Changing side chains in a minibinder against a transposase IS200-like protein

The target is a transposase IS200-like domain-containing protein from the Patescibacteria group.

Target sequence: MSLPRFNEESYCHFITTKTFRNKRIFRDERCREITLHDVDFYRKKIGFKLLGYCIMADHVHMIVWWNTDEKPELTISKIMHDIKGASAKHLSDYFYPGGQGLNALPGNKRGIQAPPTLHNGIPTRYGIKIWQSSFYDFNIYSDKKFREKLNYIHWNPVRAGLCTKPEDWQWSSCRFYEFGEPGTLHIDTI

Starting binder sequence: MSEVERLFRELLERAVERGLITREEAEELAERLSPEQRREAVRRGGFGTYAAVVLAKRFLAALR

Structure prediction before any mutation:
Amino acid sequence: MSLPRFNEESYCHFITTKTFRNKRIFRDERCREITLHDVDFYRKKIGFKLLGYCIMADHVHMIVWWNTDEKPELTISKIMHDIKGASAKHLSDYFYPGGQGLNALPGNKRGIQAPPTLHNGIPTRYGIKIWQSSFYDFNIYSDKKFREKLNYIHWNPVRAGLCTKPEDWQWSSCRFYEFGEPGTLHIDTI
Amino acid sequence: MSEVERLFRELLERAVERGLITREEAEELAERLSPEQRREAVRRGGFGTYAAVVLAKRFLAALR
């Protein structure tokens, strides 16, 4: 594998970001597609490398790397800000086409007649909230730890009862690492 | 046979079953990779079978 050497000068980030109030919006396949498309867009636009991922019903795991010598200004906070911002916008548009959220044009502010479903964001006076405001970030400094975290995210769907084998969950990098199959989201290093 | 050798042969068998390599490629890998290279390929199998095969093929290409 041509992964970067992981050490104090070159490490990757294990990221977990959770939905607002742990709403299980990603039980909806279209929500998974929208979110992974935005991850892929910013992977290309920002130029970070995606080494692994898994999207769960109420959270997303990613393993992210970039060459800090080539991009010394880039931070994981910038990457996550862009991804969460864009996906929140696109998911809100999917849930409420035509701007039917709480801050929408006159006429559709006549009230949220029903609470959001399990698959929708939660309305607020500032719009639809999709993500919790922070994210978990763990630095990976070794191939051993990378293997541990990669295995953790690939087995997570099995532990959650979404599938019986990690490779049966098409919404993770598992099939790429096991079969070389291109998944929904491109994996940059192998 | 050693534990590493057993795991390496299991890796190659999985790779053939999954169509990642041919039987001929598996035999060449089994014949030509050094014990150290086999250990590294088995270790990389912890990422996944395809990841290990990619590494093993790089070792083989460097031998040619």

All structures and outcomes here are computed, and none has been confirmed by experiment.

1. Versus the parent sequence (the best design so far, here the starting one), the A51R variant is predicted to be a far weaker binder. In binder helix 4, A51 makes a backbone-to-backbone hydrogen bond with target Y177. With arginine, the binder has no reliable placement. Backbones this close probably leave little room for a long, charged side chain, and A51 stays.

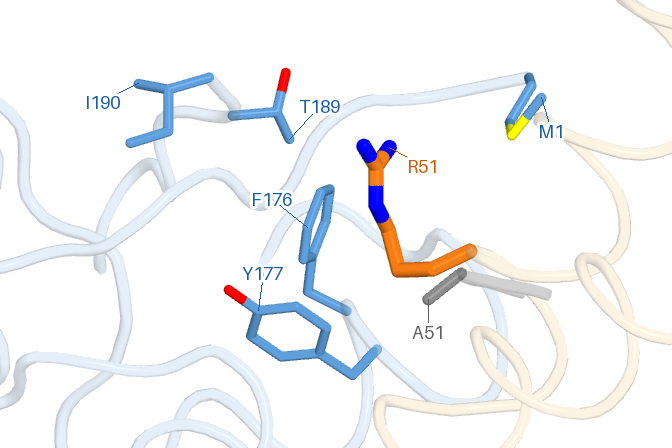
A51R near target Y177 and I190, with the old side chain gray, the new one orange and target residues blue. Only one of the repeated predictions is pictured each time, with dashes for its possible hydrogen bonds; the discussion ignores those that don't recur across predictions.

2. For A51F, the predicted direction of binding is downward. The complex becomes uncertain, so the backbone bond to target Y177 cannot be confirmed. Phenylalanine is uncharged, which suggests that bulk alone is a problem here.

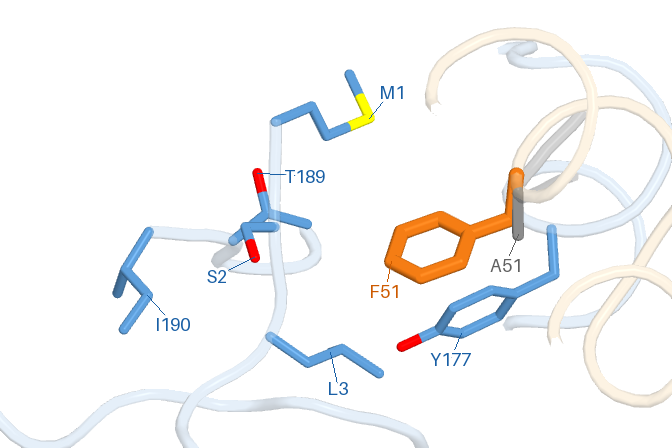
A51F with target L3, Y177 and I190.

3. The prediction is that F47H weakens binding. F47, in binder helix 3, rests against target L3, F146, R147, L150 and Y177, a largely hydrophobic patch. Histidine yields no trustworthy arrangement; its rigid, polar ring may neither match that surface nor reach a hydrogen-bond partner.

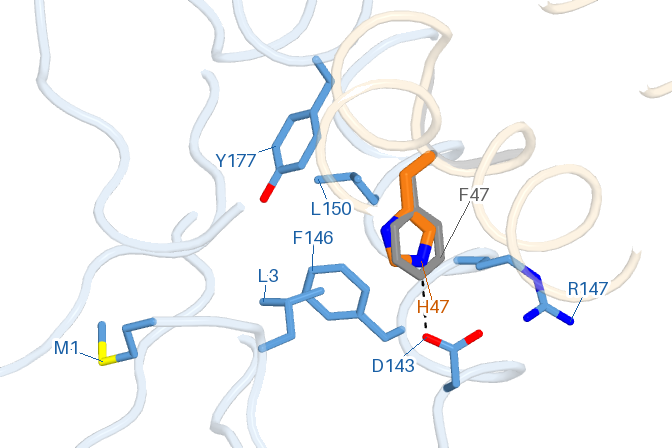
F47H among target L3, F146, R147, L150 and Y177.

4. Computed against the parent sequence, R58Y is negative for binding. R58, in binder helix 4, hydrogen-bonds to the backbone of target I190. With tyrosine the binder's position is unresolved, perhaps because a stiff ring cannot reproduce arginine's flexible reach.

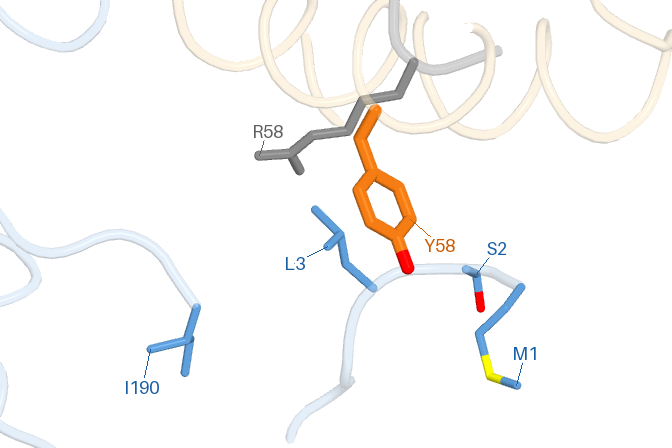
R58Y beside target M1, S2, L3 and I190.

5. Together, G46N and R58E severely compromise predicted affinity. G46, in binder helix 3, only grazes target R147 and N151, while glutamate at binder position 58 cannot donate arginine's hydrogen bond to the target I190 backbone. No dependable complex emerges, and the loss cannot be assigned to either change alone.

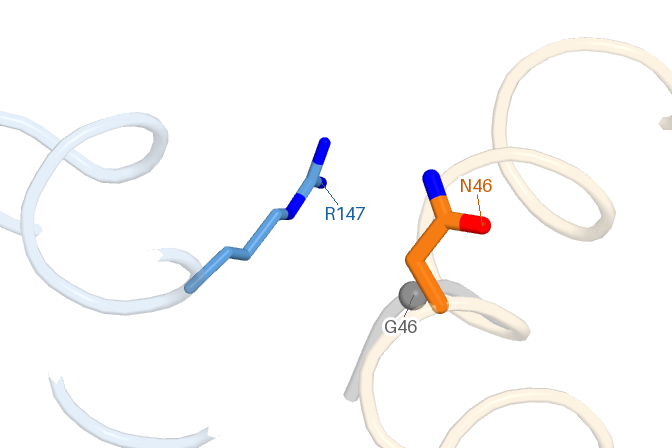
G46N next to target R147.

6. Versus the parent sequence, the variant with R18S and T49I is expected to bind far more weakly. R18, in binder helix 1, forms a salt bridge with target E178, bonds to its backbone and leans on target F179. T49, in binder helix 4, also hydrogen-bonds to E178. Serine is short and isoleucine lacks a hydroxyl, so both could loosen the hold on E178, though the structure is too uncertain to show it.

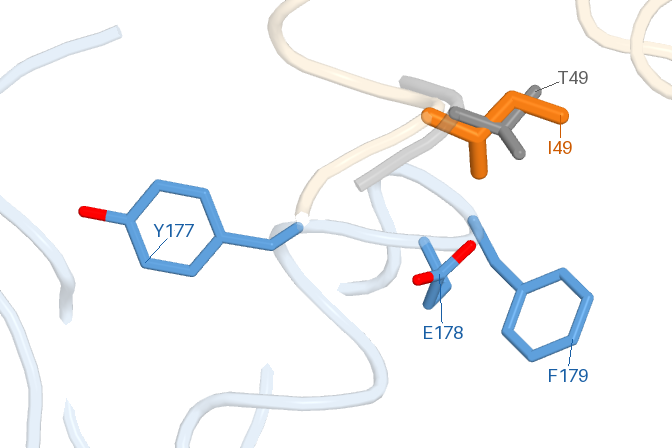
T49I laid onto the parent's pose, with target Y177, E178 and F179.

7. For G48H, predicted binding moves sharply downward. G48 lies in the loop between binder helices 3 and 4, just brushing target Y177 and E178. The variant cannot be placed reliably. Glycine may permit a tight turn that presents the next helix's backbone to the target.

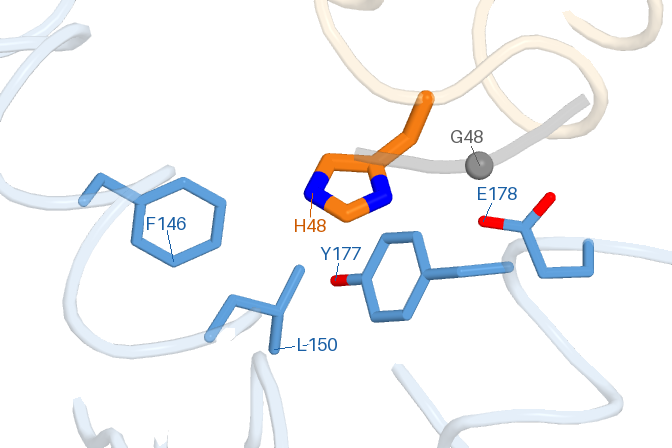
G48H with target F146, L150, Y177 and E178.

8. The expectation is that R43L weakens binding. At this site in binder helix 3, arginine and leucine alike make only glancing contact with target R147, so the local contacts do not explain the result. Farther away, binder Y50 and V54 lose their packing against target I190.

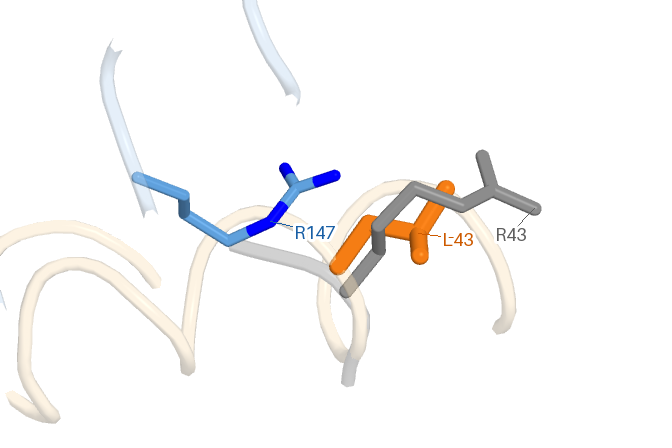
R43L beside target R147.

9. Computed against the parent sequence, T49G is strongly negative for binding. Binder T49 bonds through its backbone to target Y177 and E178, and through its hydroxyl to E178. Glycine gives no credible complex. It removes the hydroxyl and adds flexibility, which probably unsettles this network at the start of helix 4.

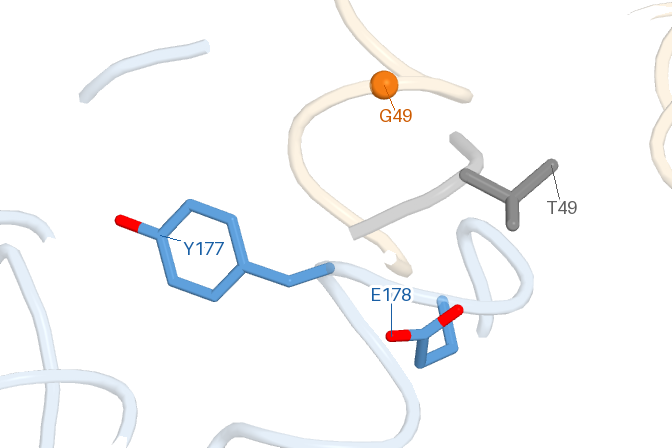
T49G laid onto the parent's pose, with target Y177 and E178.

10. The L20V change compromises predicted affinity. From a binder loop, L20 packs against target F179, whereas the shorter valine hardly reaches F179 or E178. Binder R18 also loses its bond to the target E178 backbone. A new bond from binder R58 to the target M1 backbone apparently does not compensate.

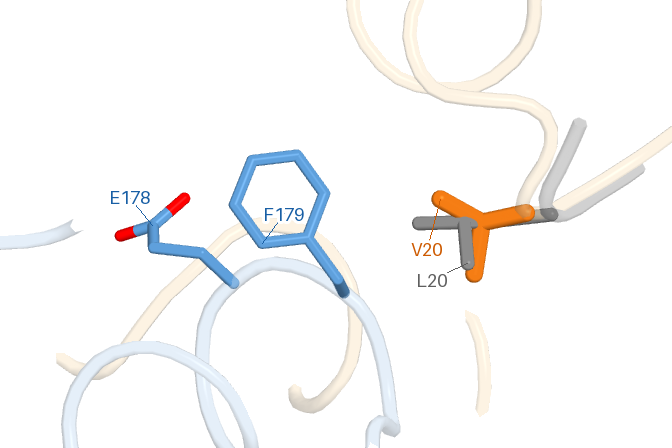
L20V facing target E178 and F179.

11. Versus the parent sequence, the R58N variant is predicted to be the weaker binder, and its placement is uncertain. Asparagine can donate a hydrogen bond but may be too short to reach the target I190 backbone as arginine does. The starting design remains the parent sequence.

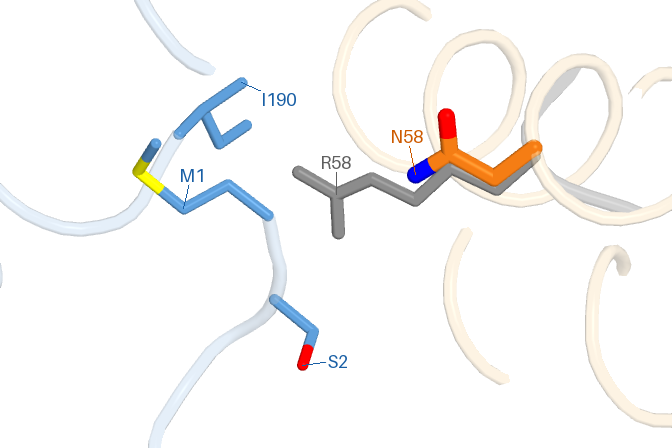
R58N with target M1, S2 and I190.

12. For R18Y, the predicted direction of binding is upward. Tyrosine gives up arginine's salt bridge and backbone bond with target E178, but hydrogen-bonds to the E178 side chain and lies against both E178 and F179. A ring with a polar tip seems to suit this pairing of acidic and aromatic neighbours. The gain comes even though binder Y50 and V54 no longer pack against target I190. R18Y is carried forward.

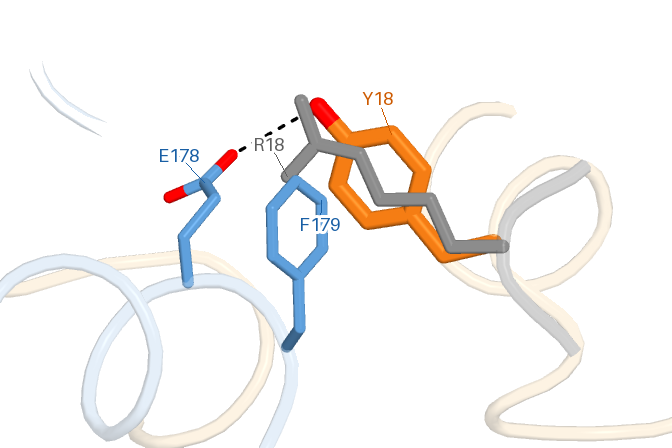
R18Y against target E178 and F179.

13. The prediction is that F47Q leaves binding about unchanged. Glutamine keeps the packing against target F146, R147 and L150, loses it at Y177, and hydrogen-bonds to target R5 and D143. The binder G46 backbone also gains a bond to target N151. The polar gains may simply offset the lost hydrophobic contact, and the parent sequence keeps F47.

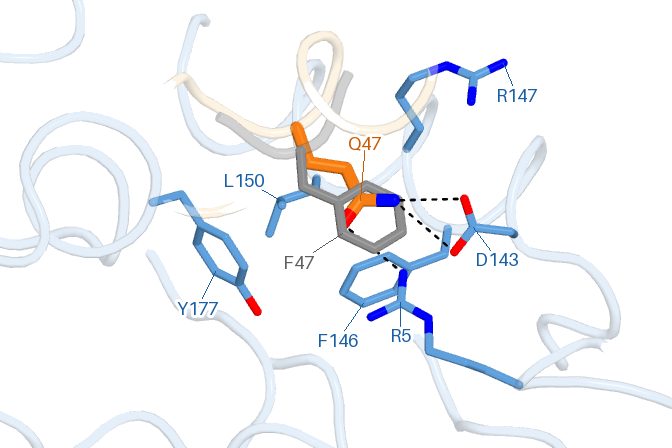
F47Q with target R5, D143, F146, R147, L150 and Y177.

14. Computed against the parent sequence, F47M is positive for binding. Methionine retains contact with target F146, R147, L150 and Y177 and adds L3, which phenylalanine no longer packs against in this parent. A flexible hydrophobic chain probably follows the patch better than a flat ring. F47M joins R18Y in the parent sequence.

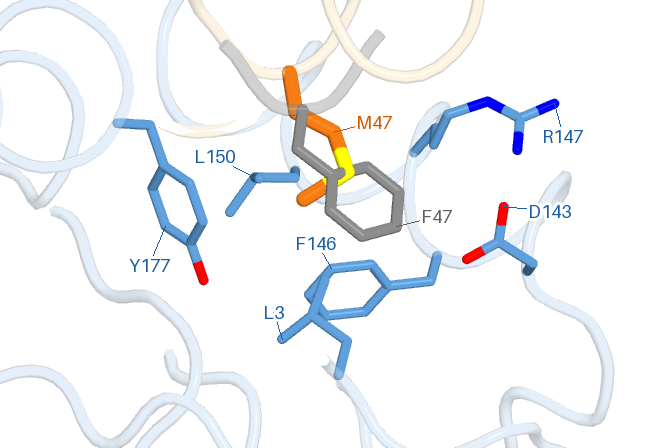
F47M among target L3, F146, R147, L150 and Y177.

15. Together, R44Q and A51D greatly reduce predicted affinity. R44, in binder helix 3, only skims target L3, while binder A51 bonds to the target Y177 backbone. The variant has no reliable bound structure. Given the earlier results at position 51, aspartate is the likelier cause, but this pair does not isolate it. Neither change is kept.

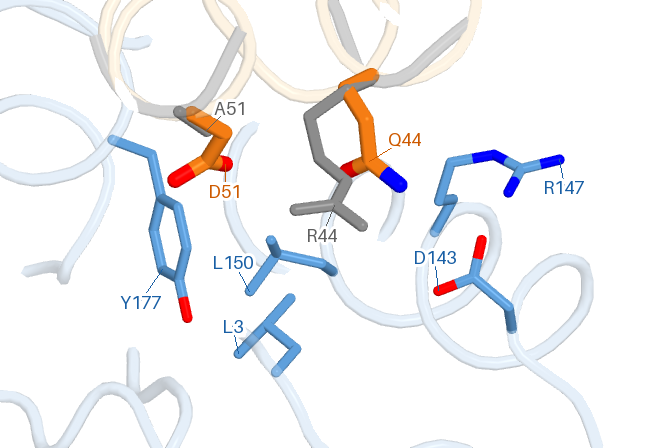
A51D and R44Q laid onto the parent's pose, with target L3, R147 and Y177.

16. Versus the parent sequence, the variant with R43E and M47I is predicted to be the stronger binder. In this parent, binder R43 presses against target R147, bringing positive charges together. Glutamate makes little contact there but plausibly relieves the repulsion. Isoleucine keeps the packing against target R147, L150 and Y177 while giving up L3 and F146. The binder G46 backbone gains a bond to target N151, and binder Y50 trades packing against target E178 for I190. Both changes are carried forward, and their contributions cannot be separated.

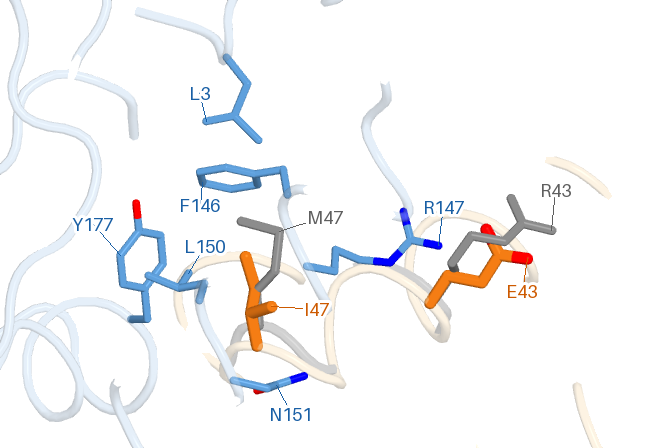
M47I and R43E with target R147, L150, N151 and Y177.

17. For R44A with R58Y, predicted binding moves downward. Alanine reduces binder R44's packing against target L3 to a light touch, while tyrosine rests on target S2 as binder R58 now does. Binder V54 gains contact with target M1, but binder G46 loses its bond to target N151 and binder Y50 its packing against target I190. R58Y was unfavourable alone in the starting design, though either change may contribute here. Both are dropped.

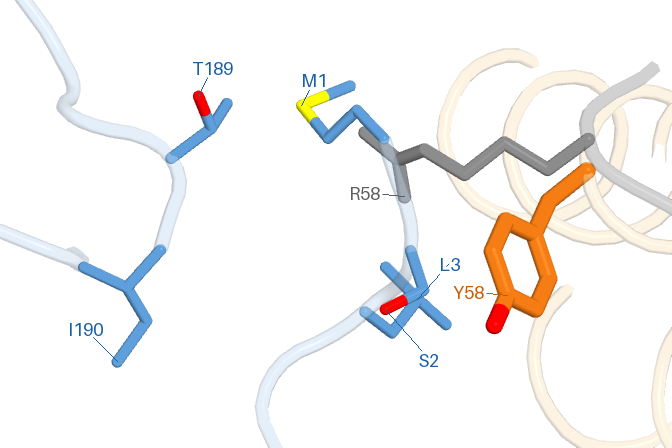
R58Y near target M1, S2, L3 and I190.

18. The expectation is that I47E greatly weakens binding. Glutamate forms a salt bridge with target R5 and packs against F146, R147 and L150, but no longer Y177. Binder E40 gains a bond to the target S2 backbone, while binder R44 comes close to the like-charged target R5. Binder G46, Y50 and R58 lose their respective contacts with target N151, I190 and S2. These shifts, and the cost of placing a charge on a hydrophobic patch, probably outweigh the salt bridge. I47 stays.

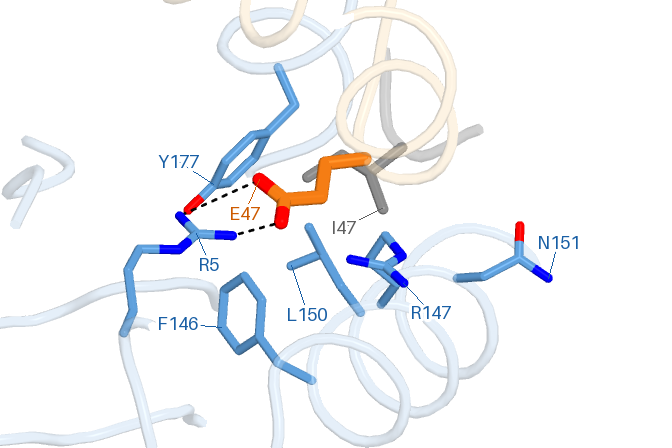
I47E with target R5, F146, R147, L150 and Y177.

The best design overall is variant 16, which carries R18Y, R43E and F47I relative to the start. Its interface is modelled with confidence, and it is predicted to bind far better than the starting design.

Final binder sequence: MSEVERLFRELLERAVEYGLITREEAEELAERLSPEQRREAVERGGIGTYAAVVLAKRFLAALR

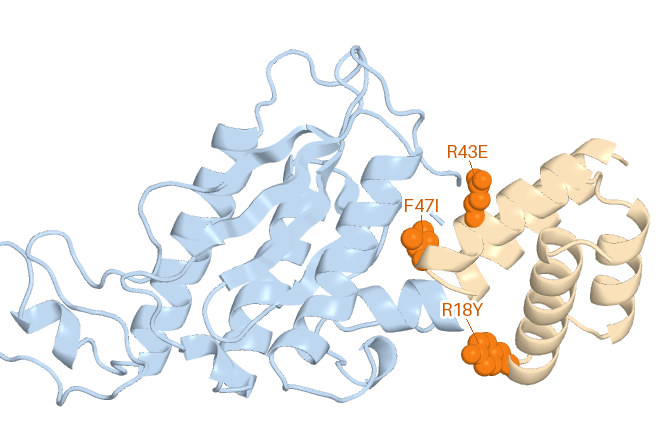
The whole final complex, with the target pale blue, the binder pale orange and the side chains changed by R18Y, R43E and F47I as orange spheres.

The predictions favour a binder whose T49, Y50 and A51 hydrogen-bond through their backbones to the target's Y177 and E178 segment. That arrangement appears to need glycine at binder position 48, threonine at 49 and a small side chain at 51. Binder Y50 covers target F176, F179, G180 and I190, with binder A51 and V54 also resting on I190, although Y50 and V54 were never varied.

Around this core, the predictions favour tyrosine at binder position 18 against target E178 and F179, leucine over valine at 20, and arginine at 58. At binder position 47 they favour a nonaromatic hydrophobic side chain against target R147, L150 and Y177: methionine, or better still isoleucine combined with glutamate at 43. Nearby, binder R44 meets target L3 and the binder G46 backbone bonds to target N151. The binder changes they disfavour include bulk at 48 or 51, glycine at 49, leucine at 43, and histidine or glutamate at 47, even when the glutamate gains a salt bridge.